# A helical minibinder against a Streptomyces CSD domain-containing protein

The starting design is an 85-residue minibinder that lays two helices against the strands and an adjoining loop of its target, a CSD domain-containing protein from Streptomyces.

Target sequence: MTEQRREGIVDWWDRERGYGFIVPFGDTDQIYVEASALEGTHVLSCEQHVSFLLQFTEGRFQARSVRP

Starting design: SIAAELARLEYLLEVVPTAYHAFQRQVGIDQPELIARVGNPDDSPEYRAWRARNRRRGALLRAQIRHLRRAIREHKAAHGLPPSN

The two are predicted to dock like this:
């Protein structure tokens, strides 16, 4: 089954620690994202529009394959 | 394509306001139940926290709407399309 790519807006990003959260469009819950999950960049910015794949790992939903 | 990207953004601008109104309705259902349980909302840290969480949730949905409106305007301008009526 092909994974469906989601879109959302970066809620906040910690540049020093290399992680942050994305809020998918239509949701109010945050999705955790690490710098290692980003494609083509190491940082995101608040309110940045991104696409991503959703993955459940380590007991939480996380974003992977995040594209600005 | 230009048309496909615009259609996707416009679809999202239908989805997010619908989610926002559903969120507002659910808050309206939950609020009197919480007030009845805590008795005096003016002196309830639980009630204050609940309100703060919901203000943040509402703000997140409104920010999504503002972003989508801006993204549509910019996409149209970048490709010579007329603005929305």
């Amino acid at each position: 089954m092909t994974e469906q790519r989601r879109e959302g807006i970066v809620d906040w990003w910690d540049r020093e620690r290399g992680y942050g959260f994305i809020v998918p469009f239509g949701d109010t819950d945050q999705i955790y994202v690490e710098a290692s999950a980003l494609e083509g960049t190491h940082v995101l910015s608040c309110e940045q529009h991104v696409s991503f794949l959703l993955q459940f790992t380590e007991g939480r939903f996380q974003a992977r394959s995040v594209r600005p | 394509s230009i048309a496909a990207e615009l259609a996707r953004l416009e679809y999202l601008l239908e989805v997010v306001p619908t989610a926002y109104h559903a969120f507002q309705r659910q808050v309206g259902i939950d609020q009197p139940e919480l007030i009845a349980r805590v008795g005096n909302p003016d002196d309830s840290p639980e009630y204050r926290a609940w309100r703060a969480r919901n203000r943040r949730r509402g703000a997140l949905l409104r920010a999504q709407i503002r972003h989508l409106r801006r993204a549509i305007r910019e996409h149209k301008a970048a490709h010579g399309l007329p603005p929305s009526n």

At the center sits the target's Phe25, surrounded by the binder's Leu12 and Val16 from helix 1 and Gln64, His67 and Leu68 from helix 2. Binder Ala19, Arg57, Leu60 and Leu61 lie along the same target loop, while binder Arg8 and Arg56 form salt bridges with target Glu7 and Asp11, respectively.

All structures and changes in binding here come from calculation, not measurement. Each variant carries mutations in the best binder so far, which we call the template.

1. We begin with R8G, A19P and L60I, and predicted binding is much weaker. In the template, Arg8 pairs with target Glu7, Ala19 rests on target Gly26, and Leu60 covers target Val23 and Thr28. The variant cannot be placed reliably. Glycine and proline may destabilize helix 1, though their effects cannot be separated from the isoleucine's.

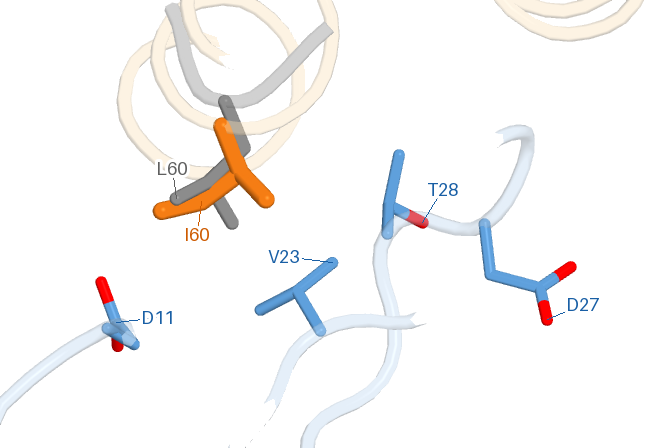
L60I overlaid on the template's pose, with the old side chain gray, the new one orange, and target Asp11, Val23, Asp27 and Thr28 blue. Only one of the repeated predictions is pictured each time, with dashes for its possible hydrogen bonds; the text counts only contacts that most of the models share.

2. Together, L9E, R56M and Q64E are predicted to impair binding severely. No dependable pose emerges. Methionine cannot keep the salt bridge to target Asp11, and glutamate lacks the amide of binder Gln64, which hydrogen-bonds to the backbone of target Gly26 and Asp27. All three mutations also make the binder more negative, probably a poor match for this acidic surface.

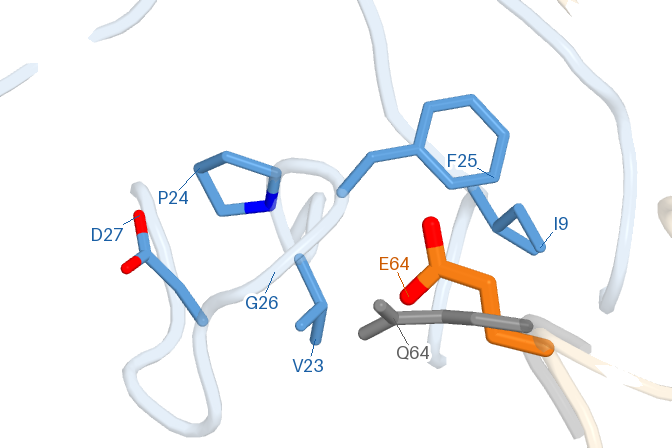
Q64E laid onto the template's pose, near target Ile9, Phe25, Gly26 and Asp27.

3. With L12Q, L61F and H67Y, the modelled interaction gets much weaker, and its geometry is uncertain. Glutamine puts a polar group where leucine met target Phe25, and phenylalanine adds bulk beside target Gly26 and Thr28. Tyrosine may be too long to copy the hydrogen bond from binder His67 to target His49.

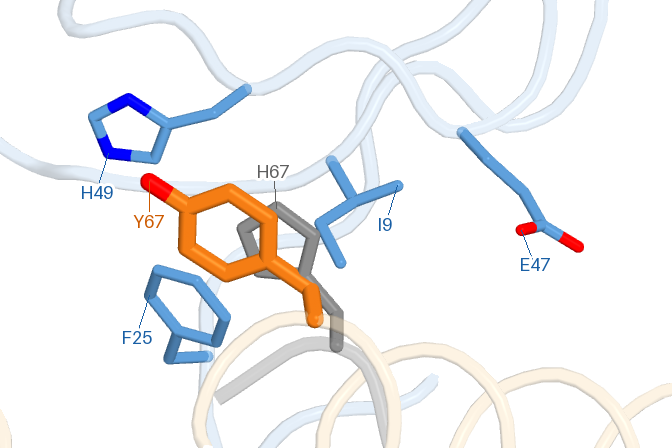
H67Y with target Ile9, Phe25, Glu47 and His49.

4. The combination L12M, A19Q and R56H is strongly disfavored by the calculation. Without a credible pose, we can reason only from the old contacts. Methionine is more flexible than the leucine against target Phe25, glutamine needs more room at target Gly26, and the shorter, mostly neutral histidine is unlikely to pair with target Asp11.

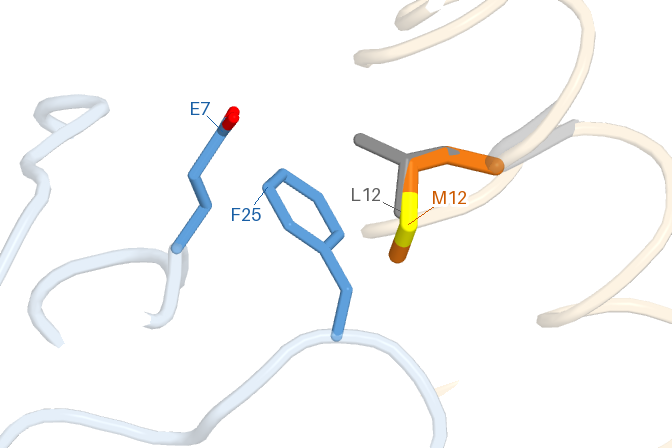
L12M superimposed on the template's pose, beside target Glu7 and Phe25.

5. Next come L12K, A63L and L68I, and predicted affinity decreases sharply. Binder Leu12 and Leu68 both lean on target Phe25, whereas Ala63 only grazes target Ile9. The variant finds no clear placement, perhaps because a charge and a differently branched side chain disturb the hydrophobic cover over that ring.

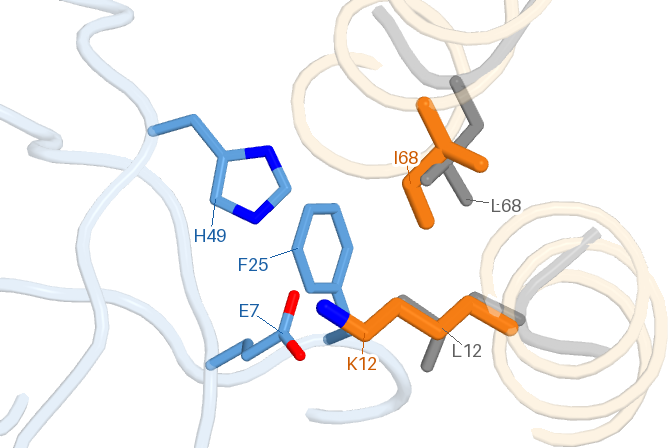
L12K and L68I overlaid on the template's pose, with target Glu7, Phe25 and His49.

6. For A19L, H67L and L68W, predicted binding is far weaker. Leucine at binder position 67 cannot hydrogen-bond to target His49, and the larger residues at 19 and 68 could crowd target Gly26 and Phe25. There is no trustworthy structure in which to check this.

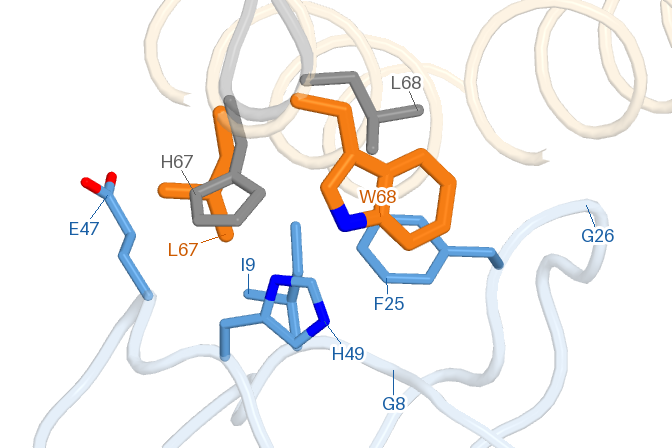
H67L and L68W laid onto the template's pose, near target Ile9, Phe25 and His49.

7. The calculation heavily disfavors R8S, R56K and A63W, leaving the binder's position unresolved. Serine gives up the charge that paired with target Glu7, and lysine keeps its charge but has less reach toward target Asp11. Tryptophan may also be too bulky beside target Ile9.

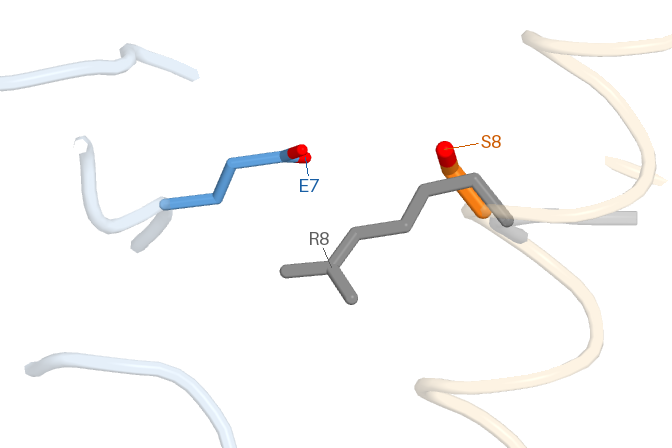
R8S superimposed on the template's pose, opposite target Glu7.

8. Introducing L12K, R56Y and Q64V makes the modelled interaction much weaker. The original residues supply packing against target Phe25, a salt bridge to target Asp11, and hydrogen bonds to the target loop. None of the replacements has the same chemistry, which may be why no convincing complex appears.

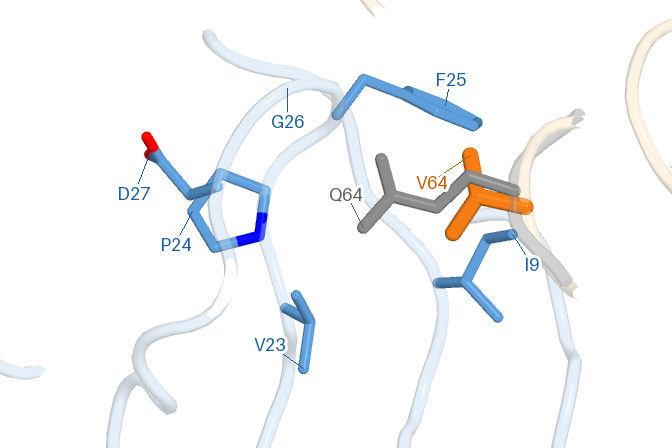
Q64V overlaid on the template's pose, with target Ile9 and Val23 through Asp27.

9. With D30E, Q31E and L60N, predicted binding is stronger. Binder Asn60 keeps leucine's contact with target Val23 and exchanges packing against target Thr28 for a hydrogen bond to its backbone. Binder Arg57 also gains a salt bridge to target Asp29. A small amide plausibly suits this polar loop, although the glutamates, which make no lasting target contact, may contribute indirectly. This variant becomes the template.

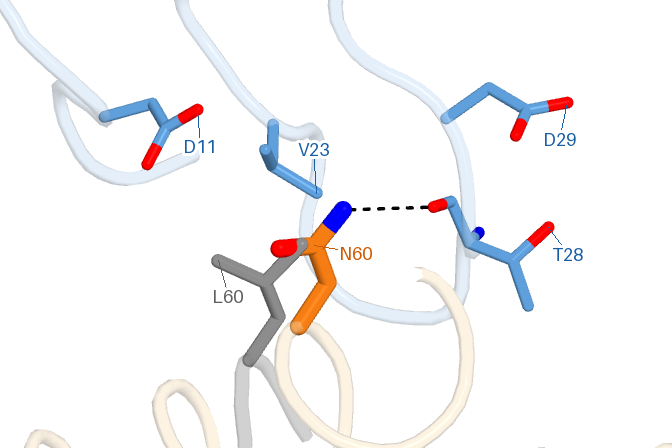
L60N among target Asp11, Val23, Thr28 and Asp29.

10. The mutations W50F, G58A and H67I are predicted to improve binding. Binder Ile67 still touches target Ile9 and His49, but gives up the hydrogen bond and the contact with target Phe25. Binder Ala63 now meets target Glu47, while binder Arg70 loses its salt bridge there. Also gone are the bond from binder Asn60 to target Thr28 and the contact of binder Leu61 with target Gly26. These contacts do not explain the gain. Binder positions 50 and 58 have no regular target partner, but alanine may steady helix 2. All three mutations carry forward.

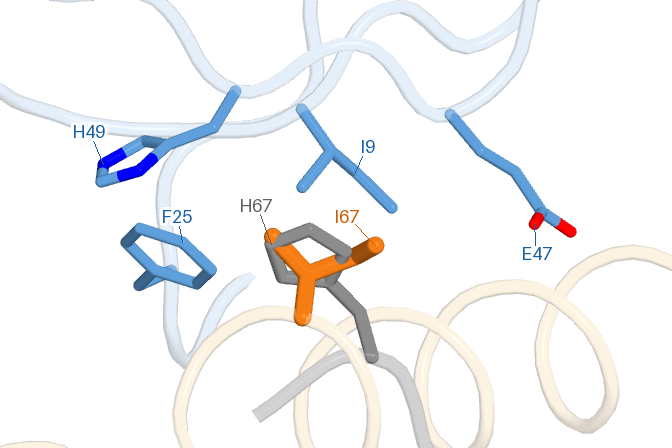
H67I facing target Ile9, Phe25, Glu47 and His49.

11. We then add A59R, A63R and the reversion I67H, and predicted affinity increases. Binder Arg63 trades alanine's contact with target Glu47 for a salt bridge to target Asp11. Binder His67 recovers its packing against target Phe25 and its hydrogen bond to target His49, and binder Asn60 bonds to the target Thr28 backbone again. Binder Arg59 has no steady partner, though its charge may complement the acidic target. The credit cannot be divided, and the whole variant becomes the template.

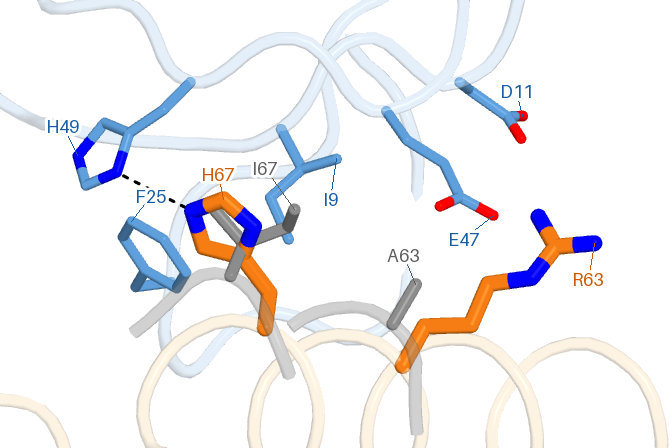
I67H and A63R with target Ile9, Asp11, Phe25, Glu47 and His49.

12. After R8Y, F23V and L68M, the modelled interaction gets far weaker, with no well-defined pose. Tyrosine cannot replace the salt bridge to target Glu7. Valine may fall short of target Thr28, which binder Phe23 touches in the template, and methionine may fit target Phe25 less snugly than leucine.

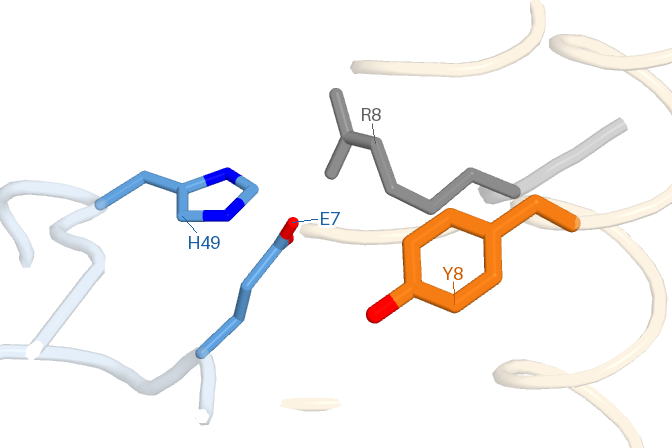
R8Y near target Glu7 and His49.

13. Combining L12Q, H67Y and S84D is predicted to impair binding greatly. The binder's placement is again unreliable. Its Ser84 lies in a loop without steady target contact, and the other two mutations repeat those of variant 3. Suspicion therefore falls on that pair around target Phe25, though neither is tested alone.

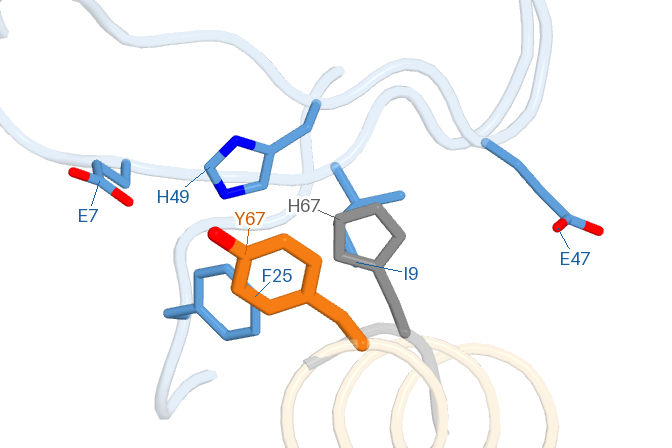
H67Y beside target Glu7, Ile9, Phe25, Glu47 and His49.

14. With L9V, V15S and L68V, predicted affinity decreases steeply, and no clear binding arrangement remains. Binder Leu9 and Val15 only brush target His49 and Gly26, respectively, while Leu68 sits against target Phe25. A shorter side chain there could leave a gap, and valine also favors helices less than leucine does.

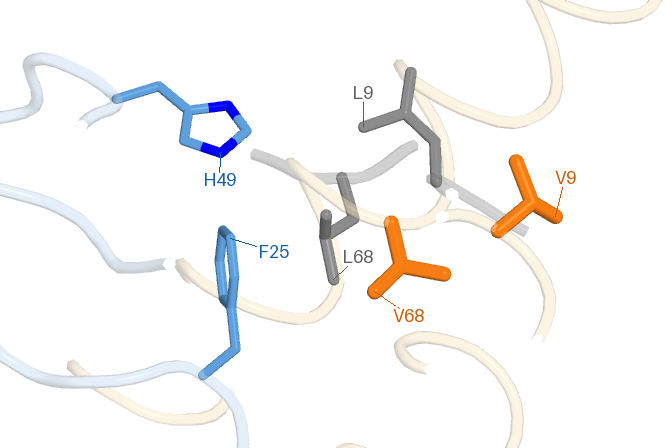
L68V and L9V with target Phe25 and His49.

15. Predicted binding is weaker with L9Y, A19H and R66N. Binder Tyr9 turns a glancing contact with target His49 into packing, and His19 keeps alanine's contact with target Gly26 while adding a hydrogen bond to its backbone. Binder Arg63 also gains a bond to the backbone of target Asp11. However, Asn66 loses arginine's salt bridge to target Glu47, a loss that may outweigh these additions.

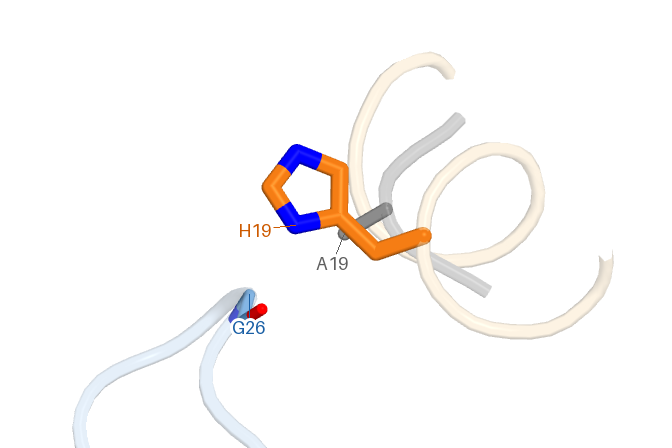
A19H next to target Gly26.

16. The set A19P, F23L and L68P is strongly disfavored by the calculation. The original residues touch target Gly26, Thr28 and Phe25, respectively, and the new contacts cannot be assigned. Proline interrupts backbone hydrogen bonding, so placing one in each helix probably distorts the binding face.

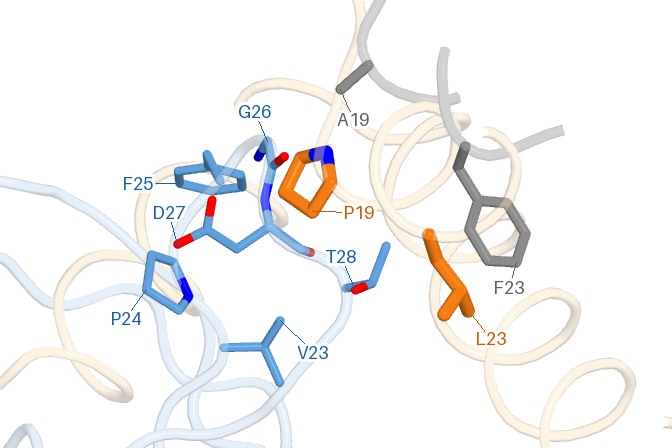
A19P and F23L laid onto the template's pose, along target Val23 through Thr28.

17. For L61F, H75F and K76R, predicted binding is much weaker. Binder Phe61 keeps leucine's contact with target Thr28 and also reaches target Gly26, while positions 75 and 76 still make no steady contact. Meanwhile, binder Phe23 leaves target Thr28, binder Asn60 leaves target Val23, and binder Arg57 loses its salt bridge to target Asp29. The larger ring may be pushing its neighbors off the target.

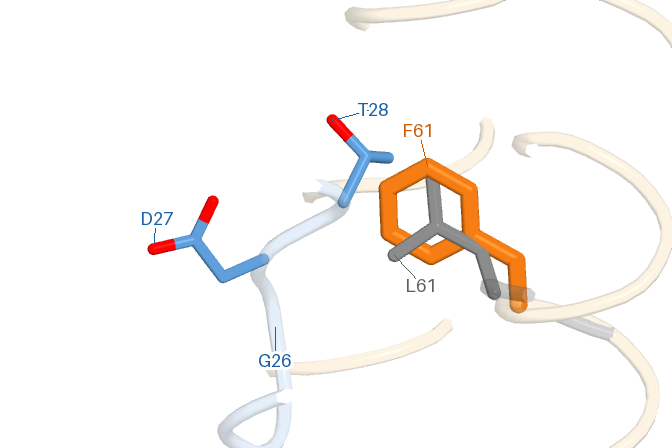
L61F against target Gly26, Asp27 and Thr28.

The best design overall is variant 11, whose predicted binding is far stronger than the starting design's. It carries D30E, Q31E, W50F, G58A, A59R, L60N and A63R.

Final design: SIAAELARLEYLLEVVPTAYHAFQRQVGIEEPELIARVGNPDDSPEYRAFRARNRRRARNLRRQIRHLRRAIREHKAAHGLPPSN

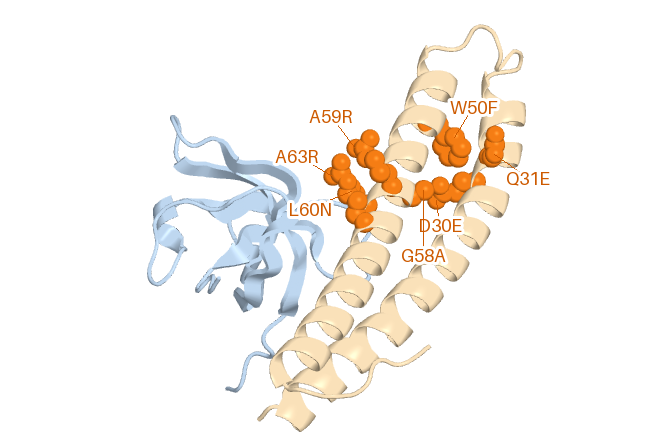
The final complex, with the target pale blue, the binder pale orange, and side chains that differ from the start as orange spheres.

So what does this target want? The predictions favor a hydrophobic cradle for target Phe25, built from binder Leu12, Val16 and Leu68, with Ala19, Phe23 and Leu61 packing farther along the target loop. They favor amides at binder positions 60 and 64 to hydrogen-bond with that loop's backbone. At binder position 67, histidine offers both packing and a hydrogen bond to target His49, although isoleucine also appears in a favored variant.

Around this core, the calculations favor positive charge: arginines at binder positions 8, 57, 63 and 66 meet target Glu7, Asp29, Asp11 and Glu47, respectively. They argue against removing those charges, putting polar residues at binder position 12, replacing Gln64 or Leu68, enlarging Leu61, or placing proline in the helices. Because the mutations always come in groups, each of these preferences remains an inference.